# Reading the interface between a minibinder and a sigma factor

The starting design is a 63-residue minibinder with two helices, set against an RNA polymerase sigma factor. Its first helix makes most of the contact. All structures here are computed, and the outcomes are estimated from their interfaces rather than measured.

Target sequence: MVSRAKSGEVAAYEELLRRYQRLAFRVAYVISGDTDEAEDVAQTAFVNAWLALSRFRAGASFRPWLLRIVANEAKNRGMAAARRRRFVLALAADEAHRPLVADPPDAALVTAERSEWLVDHLNRLREADRTVLTLRYALDLPEAEIAAALGCRRGTVKSRLHRALGRLRAQITTDQASDDGANPARGGDLP

Starting binder: MTKLEDYEVEALLIDGKIALWKNKIAEYSKNGKNKEDLIEMLKKAEKQAEELKELIEEEKKAQ

Here is the predicted structure of the unmutated complex.
Amino acid sequence: MVSRAKSGEVAAYEELLRRYQRLAFRVAYVISGDTDEAEDVAQTAFVNAWLALSRFRAGASFRPWLLRIVANEAKNRGMAAARRRRFVLALAADEAHRPLVADPPDAALVTAERSEWLVDHLNRLREADRTVLTLRYALDLPEAEIAAALGCRRGTVKSRLHRALGRLRAQITTDQASDDGANPARGGDLP
Amino acid sequence: MTKLEDYEVEALLIDGKIALWKNKIAEYSKNGKNKEDLIEMLKKAEKQAEELKELIEEEKKAQ
């Protein structure tokens, strides 16, 4: 399929686009932080990939090569994007919704609080830490593909993940130590 | 930071992902949208959570 697309077969390239367009959008969104930007980034990246396809080495892995193009385009656009604190873990424009369940308020509140608590913690991290954690754990990219996309070595990705997890843990621990104004909730000992 | 501490934070991330996918699936169900990709992502995330629980238990026993 990649070989036929390299030869200029548009139908083969359209199949590659269909196969990877959702992943390309998600990677673009993680890096750029804006849904409309991510759609433009993904579309531009596929045009750039088509134009660069003659330079793609036959037998190499297409997916990491494509993700590099996507990430580079997203970085070029995402650097001007201000803080999009509510965009982490949202994978499309309509993902900023509330739970749709009309449950008792306490059940819905617990579910919403867990999701917002995690998202708030991720949004307080540095952009680089948030990006690498989201690529690894939300999009399930293996370390090698993250390295290809970000243009660094696998060892660099591994150390960034370790450091980002440590910073997230330290942040969680600090918040729990500061939350002593609430009743120490032992009231849940017999649910 | 130890391996166990890393695994525990990873588990929090995966649990948050599971919650978000469940909410999105519920929204797609109400709107009649195709949710097959989201269900597959949820199944993968639940498997990741189970595997991570095993890694955590193994690491606790090794200490």

Binder V9 and L13 rest on a largely hydrophobic patch that includes target Y137, L165 and L168. Binder E10 and K17 add polar contacts nearby, while the second helix reaches target R22 and R26.

## Round 1: L13R/G16N

On the first helix, binder L13 nestles against target L122, Y137 and L168, while binder G16 grazes target L118. What happens with arginine and asparagine here?

The modelled interface deteriorates sharply, leaving no reliable pose, so the starting design remains the current lead. Burying a charge among leucines is probably costly, and asparagine may not fit where glycine does.

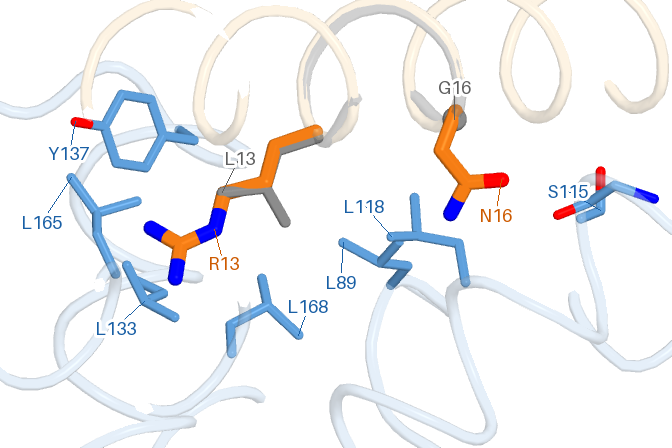
L13R/G16N overlaid on the starting pose, with old side chains gray, new ones orange and target residues, including L118, Y137 and L168, blue. The close-ups each come from a single predicted structure, whose polar contacts are dashed; some don't hold up in repeat predictions, and the text doesn't count them.

## Round 2: K33S/L42A

K33, in the binder's loop, forms a salt bridge with target D94, and L42, on its second helix, has no lasting target contact. How do smaller side chains fare?

The variant is predicted to bind far worse and cannot be placed with confidence. Serine gives up the charge, while alanine may weaken packing between the binder's own helices.

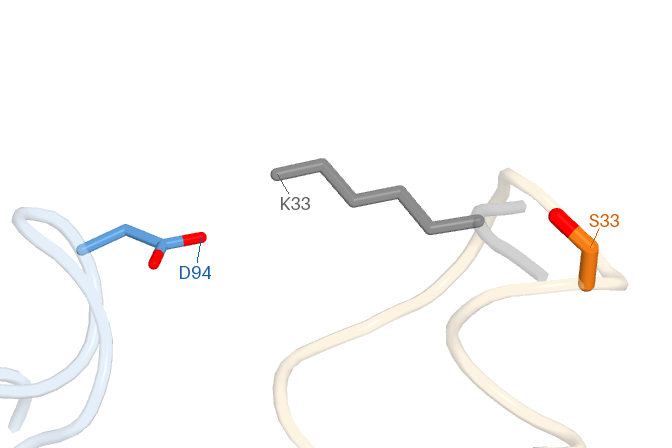
K33S overlaid on the starting pose beside target D94.

## Round 3: E10Y/L20M

Binder E10 hydrogen-bonds to target Y137 and lies against target L165. Binder L20 meets target L89 and S115. What do tyrosine and methionine do?

Predicted affinity decreases, and the pose becomes uncertain. A bulky ring may be unable to reproduce glutamate's hydrogen bond, though methionine could also contribute.

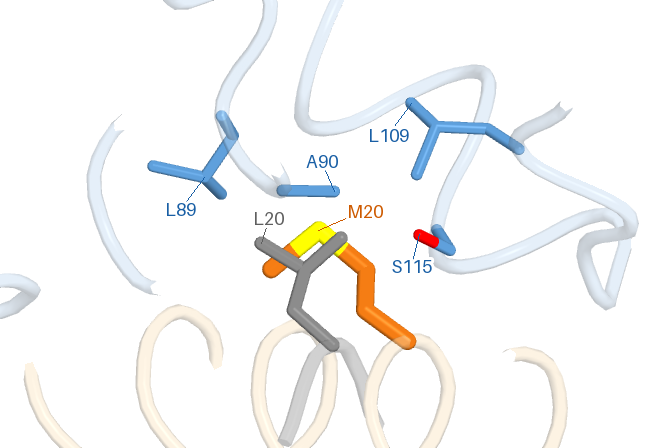
L20M with target L89, A90, L109 and S115.

## Round 4: N23I/K24M

Binder N23 brushes target T111 and S115, and binder K24 rests against target E95. How does this stretch respond to hydrophobic residues?

The pair is computed to be strongly unfavorable, with no dependable pose. These target neighbors are polar, so they plausibly prefer partners that can hydrogen-bond.

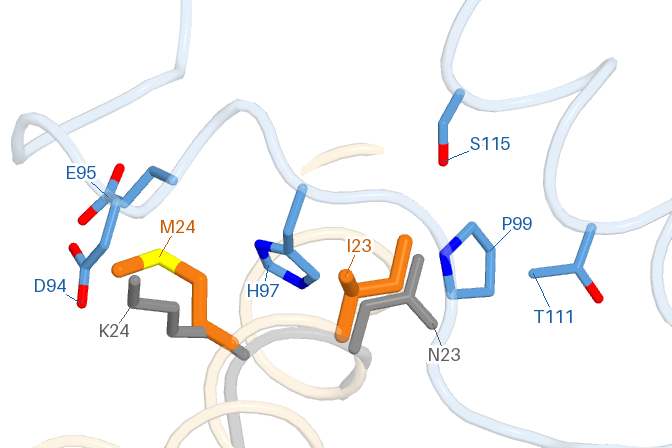
N23I/K24M overlaid on the starting pose near target E95, T111 and S115.

## Round 5: W21L/D37E

Binder W21 leans on target L91, and binder D37, on the second helix, pairs with target R22. What follows from a smaller hydrophobe and a longer acid?

The modelled interface improves greatly, and this variant becomes the current lead. Binder L21 still meets target L91, while binder E37 lies along target R22 and forms a salt bridge with target R26. Elsewhere, binder I14 gains contact with target Y137, binder K17 hydrogen-bonds to the backbone of target A138, and binder K33 loses its salt bridge. Glutamate's reach and leucine's smaller bulk may let the helices settle better, but neither change is tested alone.

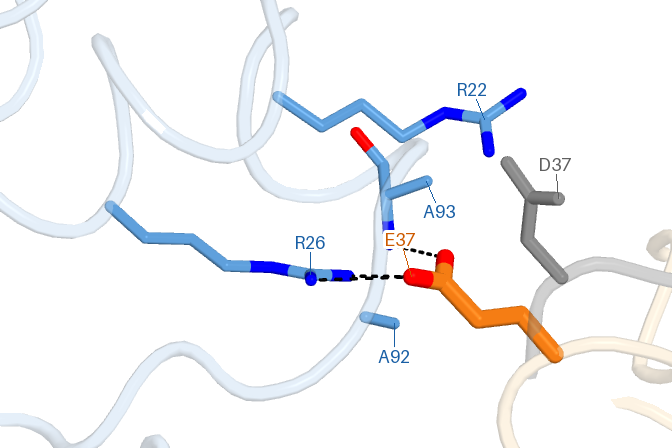
D37E with target R22, R26, A92 and A93.

## Round 6: Y28R/K33L

Binder Y28 sits against target A92, and binder K33 now only skims target D94. What if the first gains a positive charge and the second loses one?

This combination is predicted to bind worse and is set aside. Binder R28 forms salt bridges with target D94 and E95, while binder L33 stays marginal. Exposed charge pairs may repay less than the aromatic packing they replace.

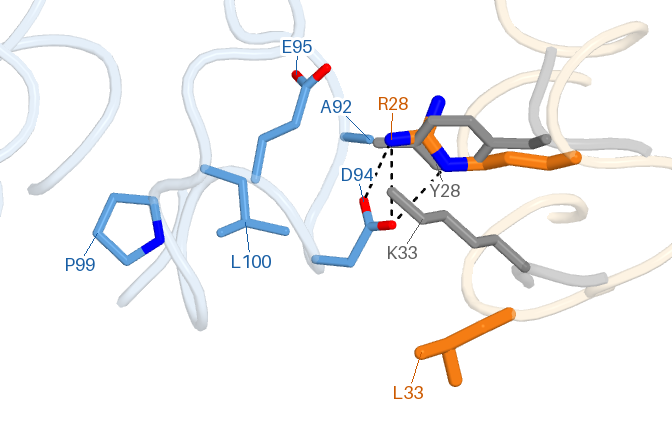
Y28R/K33L with target A92, D94 and E95.

## Round 7: D6N/L12E

Early in the first helix, binder D6 hydrogen-bonds to target H162, and binder L12 contacts target W117. What comes of moving the negative charge from position 6 to 12?

Predicted affinity increases, and both changes enter the current lead. Binder N6 loses the hydrogen bond and just reaches target L165, while binder E12 keeps the contact with target W117. These contacts do not readily explain the gain.

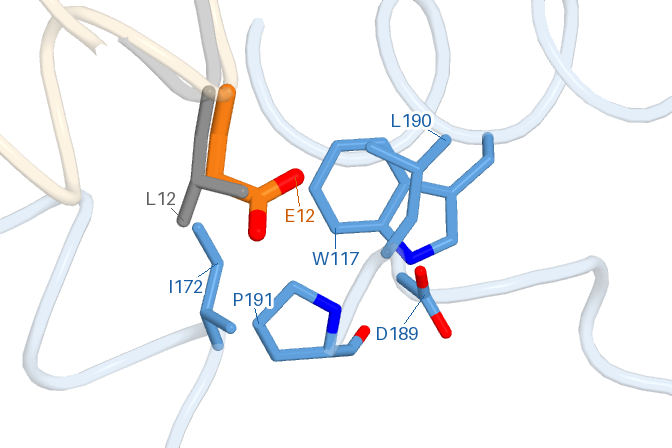
L12E with target residues including W117 and I172.

## Round 8: N6V/Q48Y

Binder N6 lightly touches target L165, and Q48, on the binder's second helix, now hardly reaches target D140. How do valine and tyrosine compare?

The pair is computed to be favorable and is carried forward. Binder V6 grazes target H162 and L165, and binder Y48 has no persistent target contact. Binder M1 newly meets target H162, as binder E12 does target I172, so the benefit may come indirectly from how the first helix sits.

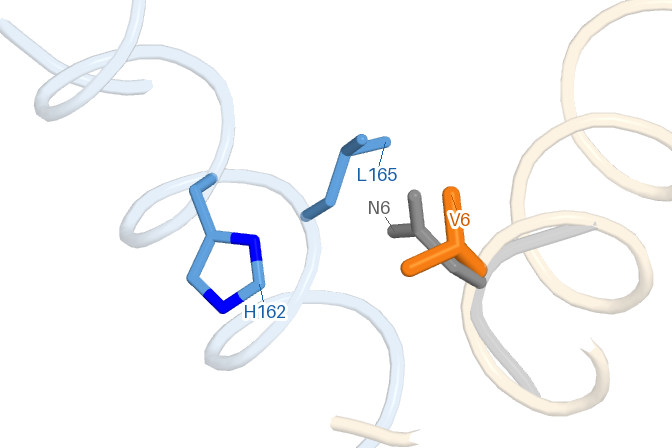
N6V with target H162 and L165.

## Round 9: E10D/D15P

Binder E10 still hydrogen-bonds to target Y137, while binder D15 lies just within reach of target R114. What do a shorter acid and a proline bring?

Predicted affinity decreases steeply, and no trustworthy pose emerges. Proline lacks the backbone hydrogen that a helix needs and probably distorts this one. Aspartate may also fall short of the target tyrosine.

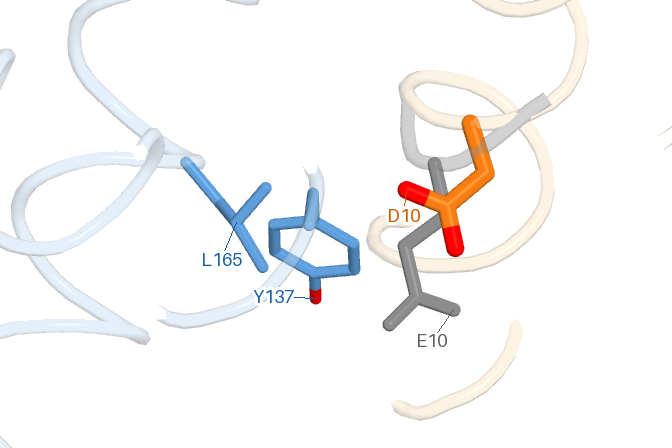
E10D overlaid on the current lead's pose beside target Y137 and L165.

## Round 10: V9Y/L13M

Binder V9 fits among target L165, L168 and R169, and binder L13 meets target Y137 and L168. How does this patch receive an aromatic ring and a flexible methionine?

The modelled interface deteriorates severely, and the binder's placement is unresolved. Tyrosine likely crowds the space that valine fills, although methionine's share cannot be separated.

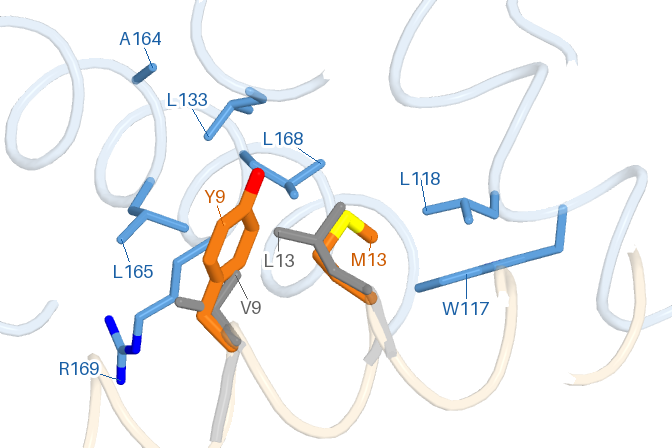
V9Y/L13M overlaid on the current lead's pose near target L165, L168 and R169.

## Round 11: E10Q/N23L

Binder E10 contacts target Y137 and L165, and binder N23 now rests on target T111. What if the acid becomes an amide and the asparagine a leucine?

The result is predicted to bind much worse, without a reliable pose. Glutamine may accept the tyrosine's hydrogen bond less strongly, or leucine may suit its polar surroundings poorly.

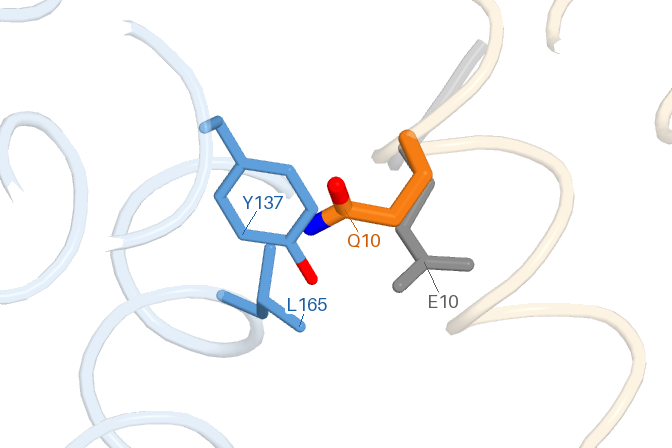
E10Q overlaid on the current lead's pose beside target Y137 and L165.

## Round 12: G16D/N23T

Binder G16 skims target R114, S115 and L118, while binder N23 touches target T111. How do aspartate and threonine fare?

They are computed to be highly unfavorable. Binder D16 does form a salt bridge with target R114 and presses on target L118, and binder T23 hydrogen-bonds to target T111. However, the pose shifts, parting binder M1 from target H162 and binder A19 from target S115. Making room for aspartate may cost more than the new bonds return.

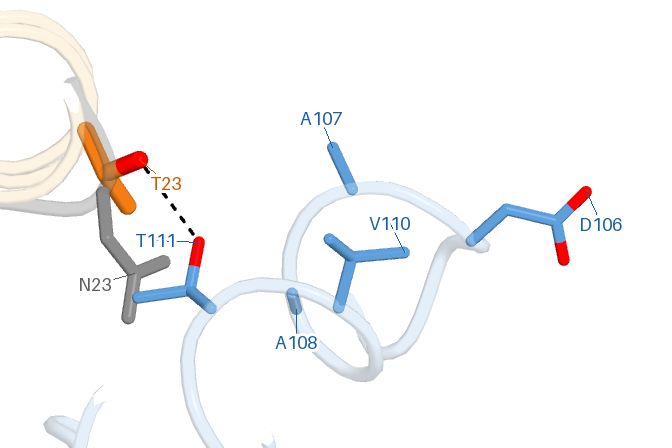
N23T with target residues including A107, V110 and T111.

## Round 13: T2M/G16D

T2, in the binder's opening loop, makes no regular target contact, and binder G16 lies close to target R114, S115 and L118. What does the same aspartate do alongside methionine?

Predicted affinity again decreases greatly, this time with an uncertain pose. The shared change suggests that position 16 has little room for a side chain.

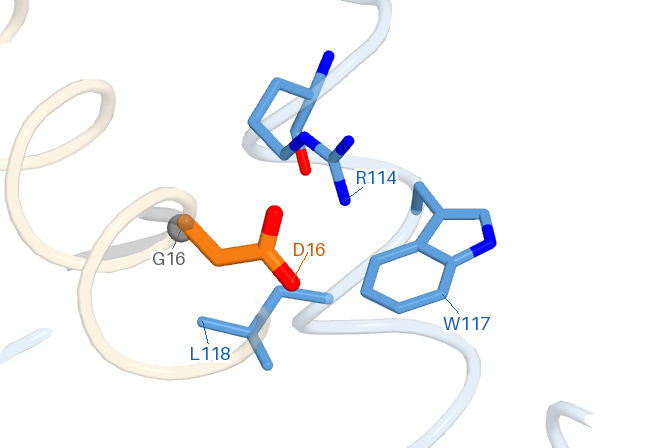
G16D overlaid on the current lead's pose near target R114, W117 and L118.

## Round 14: E12Q/A19E

In the current lead, binder E12 forms a salt bridge with target R114 and touches target W117 and I172. Binder A19 sits against target T111, R114 and S115. What happens when the charge moves to position 19?

The modelled interface fares about the same, so the current lead stays. Binder Q12 retains target W117, and binder E19 lies against target R114. The salt bridge may be dispensable, or the new acid may offset its loss.

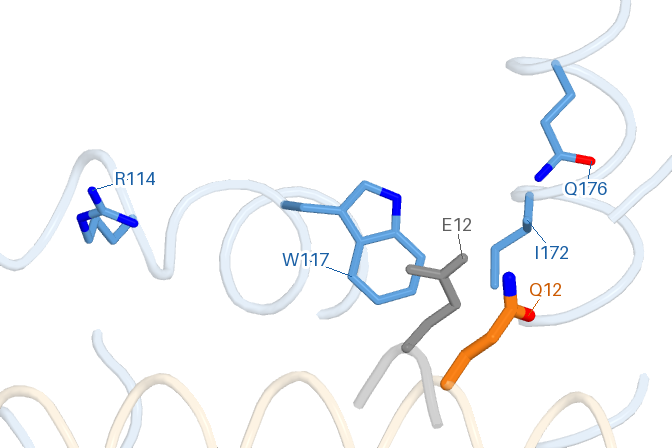
E12Q with target R114, W117, I172 and Q176.

## Round 15: E12Q/N23Q

Binder E12 again starts against target R114, W117 and I172, and binder N23 against target T111. What does glutamine do at both positions?

Predicted affinity is essentially unchanged, and neither change is kept. Binder Q12 contacts target W117 and I172, while binder Q23 hydrogen-bonds to target S115. Packing at position 12 may matter more than charge.

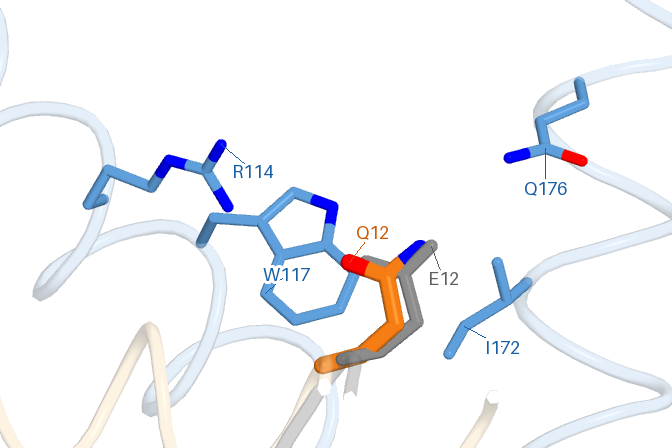
E12Q beside target R114, W117, I172 and Q176.

## What the predictions favor

The best design in the series comes from round 8 and carries D6V/L12E/W21L/D37E/Q48Y. It is predicted to bind far better than the start, with a confidently modelled interface.

Final binder: MTKLEVYEVEAELIDGKIALLKNKIAEYSKNGKNKEELIEMLKKAEKYAEELKELIEEEKKAQ

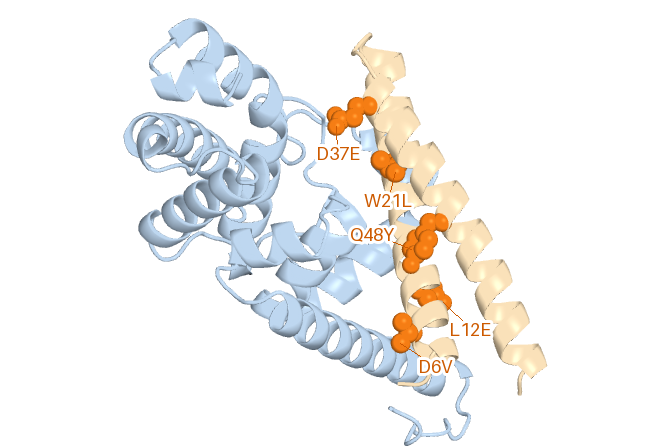
The whole final complex, with the target pale blue, the binder pale orange and side chains that differ from the start as orange spheres.

Because changes come in pairs, preferences at single positions are inferences. The predictions favor an unbroken first helix with aliphatic V9 and L13 against the target's patch around L168, and with G16 leaving room beside target L118. Binder E10 and K17 supply hydrogen bonds to target Y137, and that lysine also pairs with target D140. Leucine at binder position 21 is favored together with glutamate at 37, which reaches target R22 and R26. Binder position 12 accepts glutamate or glutamine, and 23 accepts asparagine or glutamine.

On the binder, the predictions argue against bulk at 9 or 16, charge at 13, replacing E10, hydrophobic residues at 23 and proline within the first helix. They also warn against accepting a new salt bridge at the expense of existing packing.